# Editing a minibinder against an AraC/XylS-type helix-turn-helix protein

The target was an HTH araC/xylS-type domain-containing protein from Bacillota.

Target sequence: MSSMDEVIMAINFIEANLTKKMDLDMISGAVHYSKYHLHRVFSDTVGLTIHDYIQRRQLTESAKLLVFSCKPIVQIAFLSGYQSQQAFTNAFTAMYRMPPNMYRENERFSPSE

Starting binder: MKEVKKFFRAFVDFLINNPEPPNFKPGELKELIIEYIKKYKKENDLDEEEKEELDELEEKLKQ

The predicted pose of the binder on its target:
């Protein structure tokens, strides 16, 4: 199995489990590779650590939920694999440069209207 | 596989920054990657060796 197949398998697993708190041990166990090998191959191929990929993907999905659902922000935080709304808000703000409630308000009133 | 790595970095950036995420089924992820290979080849001015790298990846994914 090539390094490419390992990366694709890891992305498949991550994408199927975005609502959960994930770590490298869960992913390496699912794809049957050592976590050190998987970490190196993923970083070399993708340019991000697996941890960074997971966090950014979970935050992208949360942005979708903020705009296209009426779910409370606390519920979106837990659906994005965070253990608290504060942790979610901090991570979301770092990535999107605004808090989740402001993002929801701004994107629901799209400039194209 | 120098161009393949550039491709995957672009693909992952697309996944991260696009609110319309891929389907999490394995066959559907491969189909999404194949579709993105075609887009990537159109949007980047690749030489023959670079196109061959991506053609090989595309063929492997179709298997």
């Amino acid at each position: 199995m090539s390094s490419m197949d390992e990366v694709i398998m890891a992305i498949n697993f991550i994408e199927a489990n975005l609502t959960k708190k994930m770590d490298l041990d869960m992913i390496s166990g699912a794809v049957h590779y050592s976590k050190y090998h998987l970490h190196r191959v993923f970083s070399d191929t993708v340019g991000l650590t697996i941890h960074d990929y997971i966090q950014r993907r979970q935050l992208t999905e949360s942005a979708k939920l903020l705009v296209f659902s009426c779910k409370p922000i606390v519920q979106i935080a837990f659906l994005s694999g965070y253990q608290s709304q504060q942790a979610f808000t901090n991570a979301f703000t770092a990535m999107y440069r605004m808090p989740p409630n402001m993002y929801r308000e701004n994107e629901r009133f799209s400039p194209s209207e | 596989m120098k161009e393949v790595k550039k491709f995957f970095r672009a693909f992952v950036d697309f996944l991260i920054n696009n609110p319309e995420p891929p389907n999490f089924k394995p066959g559907e992820l491969k189909e999404l990657i194949i579709e993105y290979i075609k887009k990537y080849k159109k949007e980047n001015d690749l030489d023959e060796e670079e196109k061959e790298e991506l053609d090989e990846l595309e063929e492997k994914l179709k298997q």

Every structure and every effect on binding described here was predicted by a computer model, not measured.

## The binder's loop and the helices on either side

The first design made two edits in the binder's loop, P19G and F24Y, and computed binding stayed about level. P19 had grazed the target's T60 and K64, whereas glycine grazed its R57. F24 had rested against the target's E15, but tyrosine found no lasting partner, and the binder's V4 came away from target M4. The starting binder remained the parent, the best design so far and the base for the next edits.

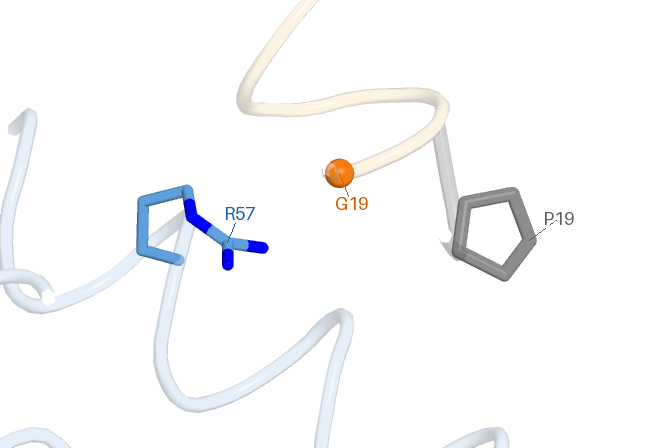
P19G near the target's R57, with the old binder laid onto the new pose, the old side chain in gray, the new residue in orange and the target in blue. Here and below, any dashes link polar atoms that lie close in one sampled model; the text follows the consensus of the predictions, so the two can differ.

Next came P21T in the loop and L29I in helix 2. Computed binding went up. Threonine touched the target's K64 more lightly than proline had, while isoleucine sat against target I11 and N12 just as leucine had. Isoleucine branches closer to the backbone and may have fitted that surface better, but the contacts showed no clear cause for the gain. Both edits passed into the new parent.

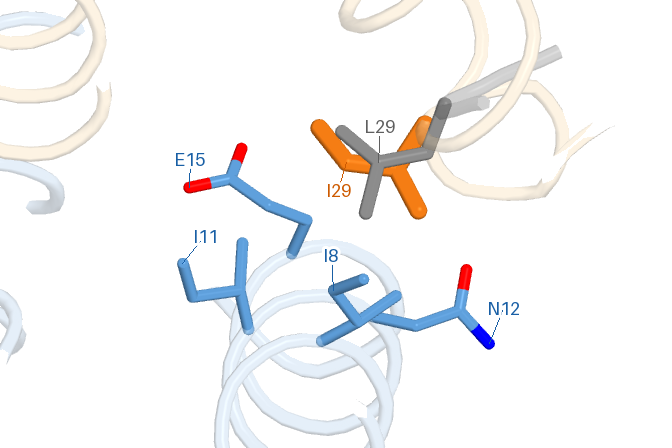
L29I beside the target's I8, I11, N12 and E15.

With R9S in helix 1 and I29N in helix 2, computed binding went down. R9 had hydrogen-bonded to the backbone of the target's D44 and lain along its V46 and G47; the much shorter serine only brushed target T45 and V46. Asparagine lost the hold on the target's I11 and N12. Shorter reach at one site or less nonpolar surface at the other could explain the drop, and neither edit was kept.

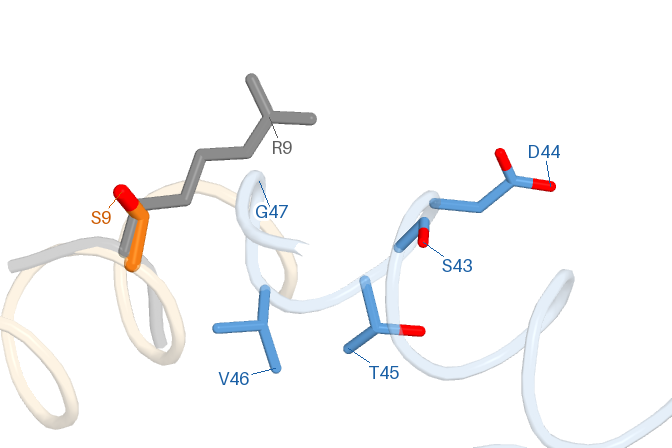
R9S next to the target's stretch from S43 to G47.

Pairing K5I in helix 1 with I29E sent computed binding far down. The model could no longer place the binder reliably, so there were no new contacts to read. In the parent, K5 only skimmed the target's D44 and T45, while I29 leaned on its I11 and N12. A glutamate there would bring negative charge close to the target's nonpolar I11 and acidic E15, a plausible cost, although K5I may have contributed. The parent stood.

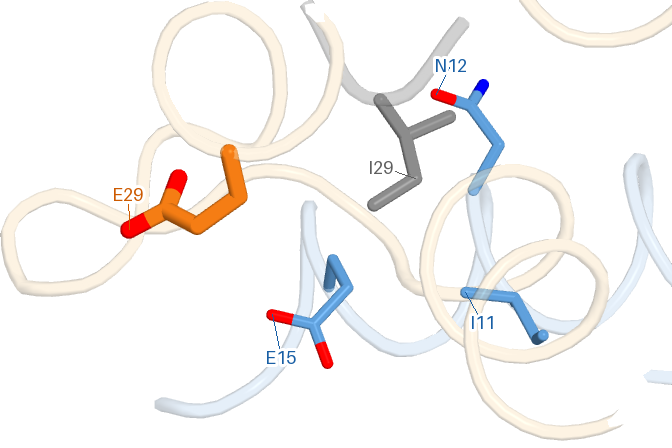
I29E laid onto the parent's pose, with the target's I11, N12 and E15.

## The face of helix 1

R9N and I16Y both fell within helix 1, and together they took computed binding down sharply. No trustworthy arrangement of the complex emerged. In the parent, I16 nestled against the target's R56 and R57, with a backbone hydrogen bond to its T60. Arginine has a hydrocarbon stem that can cradle an aliphatic side chain, and a tyrosine ring may have been too bulky for that space. Asparagine also lacked the reach R9 had used to meet target D44. Both edits were dropped.

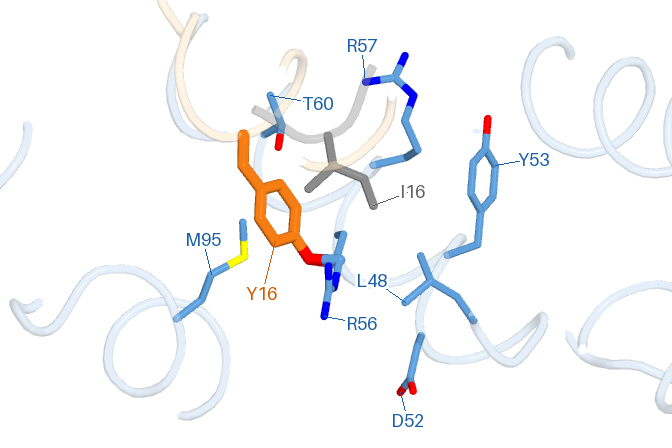
I16Y among target residues including Y53, R56, R57 and T60.

The next design combined K5I, F8N and R9Y in helix 1 with F24V in the loop. Computed binding went down a long way, and the binder's position became uncertain. The parent's F8 had covered the target's M4, I8 and T45, a largely nonpolar patch that a small amide would probably fill poorly. The edits also removed the arginine that bonded to target D44 and the ring that met target E15, so no single one could be blamed. None was carried forward.

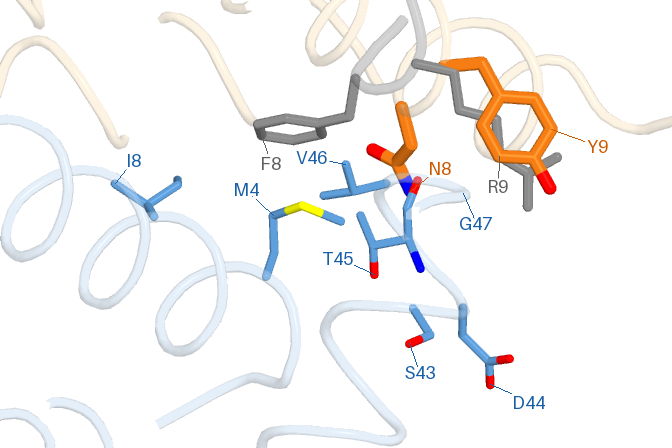
R9Y and F8N laid onto the parent's pose, facing the target's M4, I8 and S43 to G47.

## The loop and the wider interface

Computed binding went down with N18L and P26Y in the loop, I29S in helix 2 and K60H in helix 3. Leucine, like N18 before it, only skirted the target's T60 and K64. Tyrosine gave up P26's contact with target A16 for a faint one with E15. Serine hydrogen-bonded to the target's N12 but lost its I11, and histidine exchanged a hydrogen bond to target S2 for one to D5, also touching the target's M1. The new polar contacts apparently did not repay what was lost, and the parent was retained.

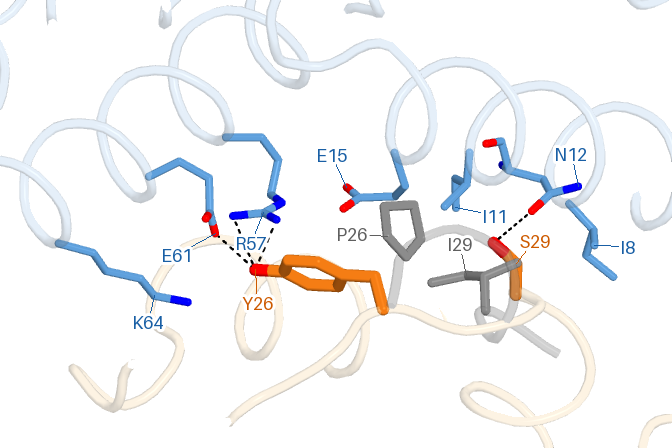
I29S and P26Y with target residues including I11, N12, E15 and R57.

Two loop edits, P19D and N23W, brought computed binding down. In the parent, P19 lay against the target's T60 and K64, and N23 hydrogen-bonded to that same lysine. Aspartate made only glancing contacts in the area, and tryptophan hovered by target E61, K64 and L65. The binder's N18 gained a backbone hydrogen bond to K64, but the edited positions seemed more loosely seated. The design was set aside.

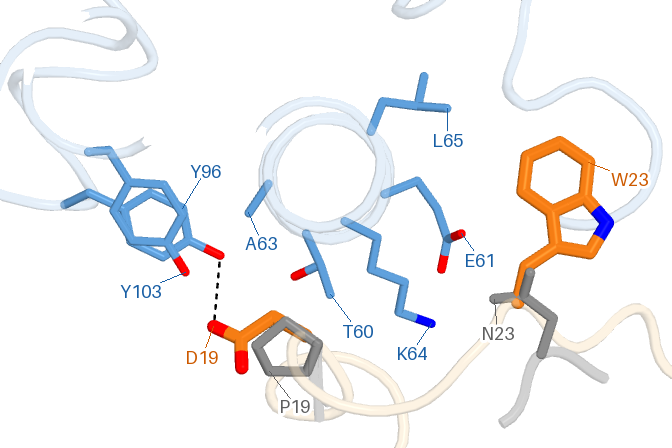
P19D and N23W near target residues including T60, E61, K64 and Y96.

K5E, F8W and I16S in helix 1 were then tried with E20I in the loop. Computed binding went down steeply, leaving no dependable model of the complex. E20 had had no regular partner, so the helix edits were the likelier causes. Glutamate could have repelled the target's D44, tryptophan could have crowded its M4, I8 and T45, and serine offered little surface to its R56 and R57. The parent stayed as it was.

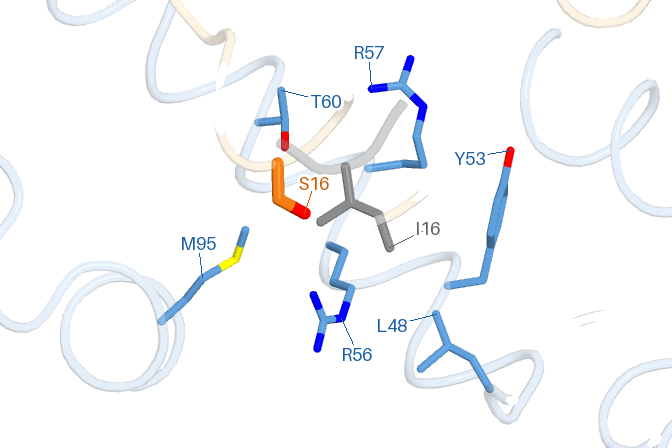
I16S with the target's L48, Y53, R56, R57, T60 and M95.

F24Y returned, this time with K30I in helix 2, and computed binding went up. The edited residues did little to explain it: tyrosine again lost the contact with target E15, and isoleucine, like the lysine it replaced, only grazed target I8. Elsewhere, the binder's R9 added a hydrogen bond to the backbone of target T45, its L15 settled against target R57, and its I29 traded target I11 for E15. Since F24Y had brought no gain alongside P19G, its partner edit seemed to matter. This design became the parent.

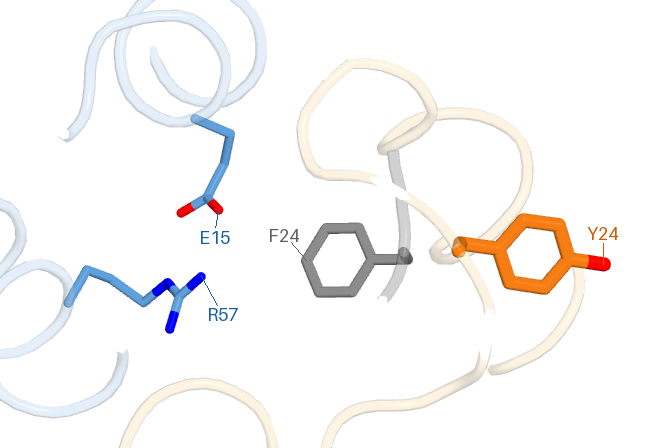
F24Y beside the target's E15 and R57.

## Helix 1 and the patch around target T45

M1K at the binder's N-terminus, together with R9I, moved computed binding down. The first residue stayed at the fringe of the target's M4 either way. Isoleucine, with no side-chain donor, lost R9's hydrogen bonds to the backbone of target D44 and T45 and scarcely reached V46. The binder's K5 also lost the salt bridge it now made with target D44, and F8 slipped off target M4 and I8. Arginine may therefore have helped seat its neighbors too. Neither edit was retained.

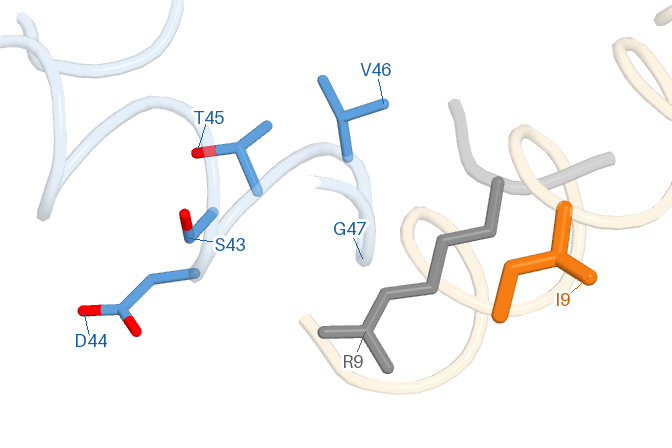
R9I facing the target's S43, D44, T45, V46 and G47.

When K5L was combined with F8Y, computed binding went down. Leucine touched the target's T45 but could not replace the salt bridge to its D44. Tyrosine kept target I8 and T45 and picked up V7, while losing M4 and I11. The missing charge pair, a hydroxyl in a greasy patch, or both could have been responsible. The parent was unchanged.

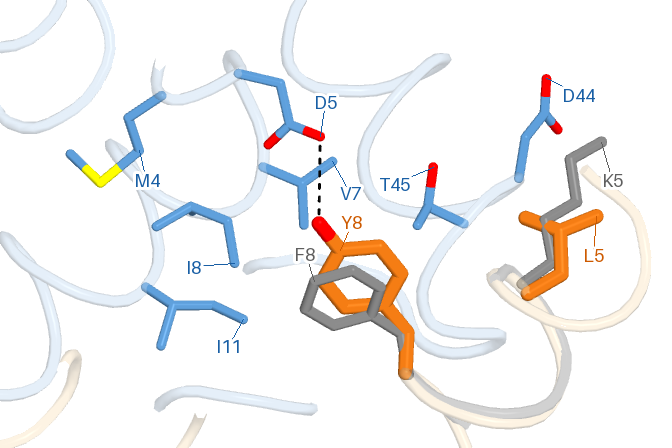
F8Y and K5L with target residues including M4, V7, I8, D44 and T45.

A design spanning all three helices carried V4I, I16V, I30T and L61F. Computed binding went down, and the binder shifted on the target. Position 4 moved from the target's M4 to its T45, and position 16 left target R56, R57 and T60 for M95 and Y96. T30 lightly met target N12, while F61 kept leucine's contact with target I8. Small changes in shape may have been enough to reseat helix 1, though no edit was tested alone. All four were discarded.

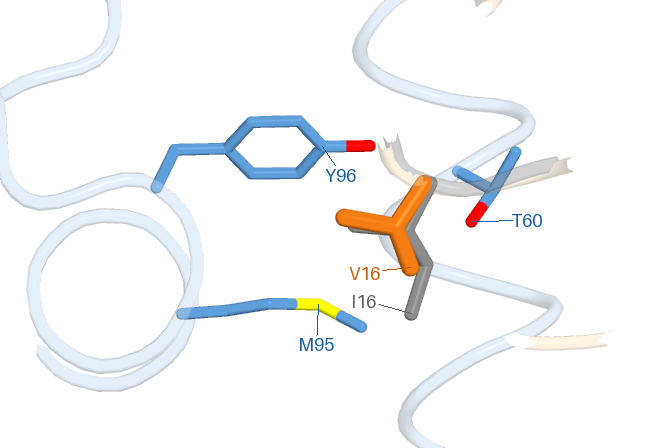
I16V with the target's T60, M95 and Y96, the old binder laid onto the new pose.

## Around the end of helix 1 and target E15

N18P and P19E in the loop came with I33M and E35D in helix 2, and computed binding went up. Where N18 had only skirted the target, proline sat against its T60, A63 and K64, and the rigid ring may have steadied the exit from helix 1. The binder's P26 also gained target L18 and E61. M33 just reached target I11, and position 35 still had no steady partner. E19 ended up near the target's E107, a pairing of like charges that may have been tolerated more than useful. All four edits entered the new parent.

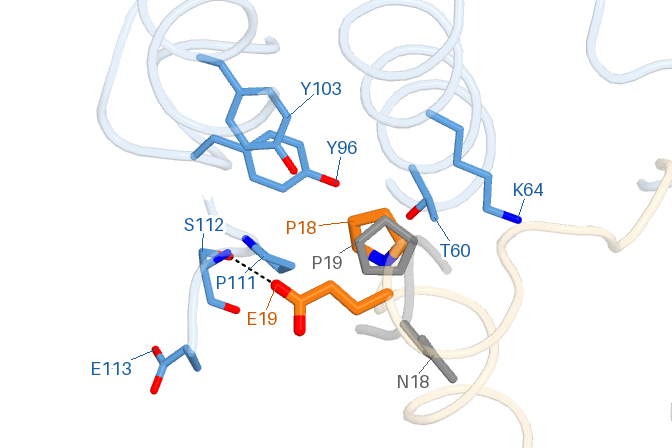
N18P and P19E near target residues including T60, K64, Y96 and Y103.

After L15Y in helix 1 and E19D in the loop, computed binding went far down. Leucine had lain against the target's R57 with a backbone hydrogen bond to it; tyrosine touched and hydrogen-bonded to both R57 and target E15. Farther along the helix, however, the binder's K5 lost its salt bridge and R9 its hydrogen bond to target D44, and F8 left target V7. Aspartate stayed near the target's E107. The larger ring may have won local contacts by disturbing the rest of the helix, and the parent was kept.

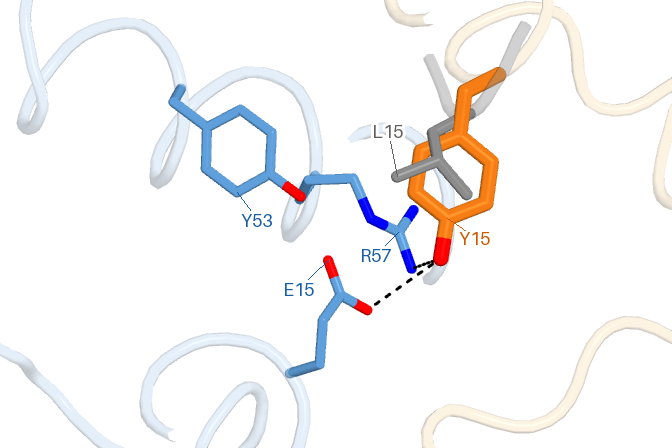
L15Y among the target's E15, Y53 and R57.

E19N with I29K drove computed binding down by a large margin. Asparagine removed the like-charge pairing with the target's E107 but found no partner of its own. Lysine stayed against target E15, without a salt bridge, and lost target N12. The drop fitted the other designs with a polar residue at position 29, although these modest contact changes did not explain its size. Neither edit was adopted.

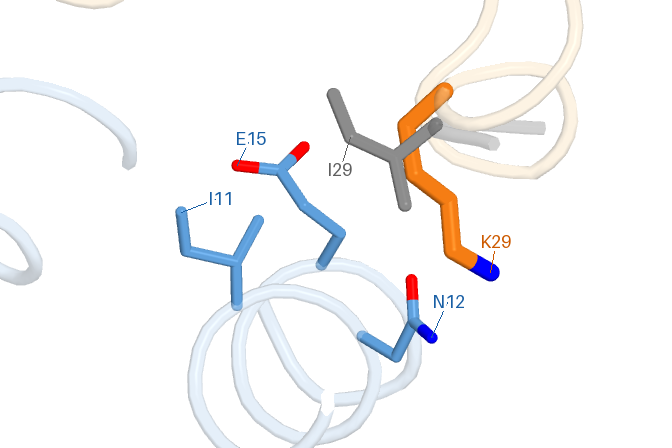
I29K beside the target's I11, N12 and E15.

## What the target wants from a binder

The best design carried N18P, P19E, P21T, F24Y, L29I, K30I, I33M and E35D. Its computed binding had gone far up from the start, and its interface was predicted with confidence.

Final binder: MKEVKKFFRAFVDFLINPEETPNYKPGEIIELMIDYIKKYKKENDLDEEEKEELDELEEKLKQ

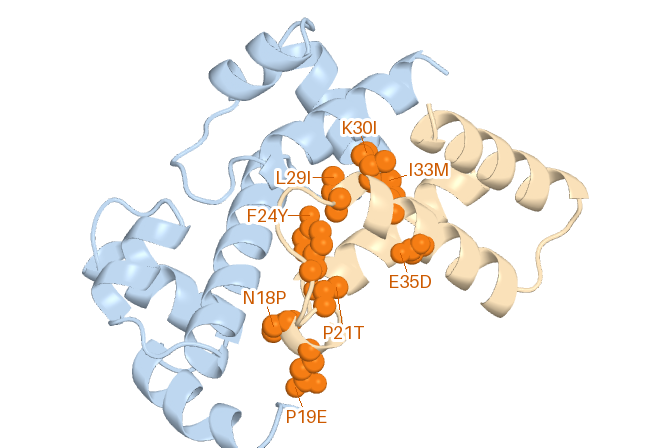
The whole final complex, with the target in pale blue, the binder in pale orange and the side chains that differ from the start as orange spheres.

Because edits always came in groups, the preferences at single positions are inferences. Above all, the predictions favored keeping the original face of helix 1. That meant phenylalanine at position 8 against the target's V7, I11 and T45, and aliphatic side chains at 15 and 16 against its R57, with I16 also meeting R56. The binder's V12 covered target V46 and Y53 but was never varied. Long, positive side chains were favored at 5 and 9, where lysine paired with the charge of target D44 and arginine bonded to its backbone.

Around that core, the favored loop placed P18 against the target's T60, A63 and K64, and P26 against its L18 and E61. In the final complex, T21 hydrogen-bonded to target K64 and Y24 to target E15, though neither bond was evident when those edits arrived. Position 29 did best with a nonpolar side chain, even beside the target's polar N12 and E15. On helix 3, L57 and L61 covered target M4 and I8, and K60 formed a salt bridge with target D5.

The predictions disfavored designs that put a polar or charged residue at binder position 29, replaced K5, F8 or R9, enlarged L15, or made I16 either larger or smaller. They tended to favor a well-seated helix 1 over extra hydrogen bonds gained at the expense of existing contacts.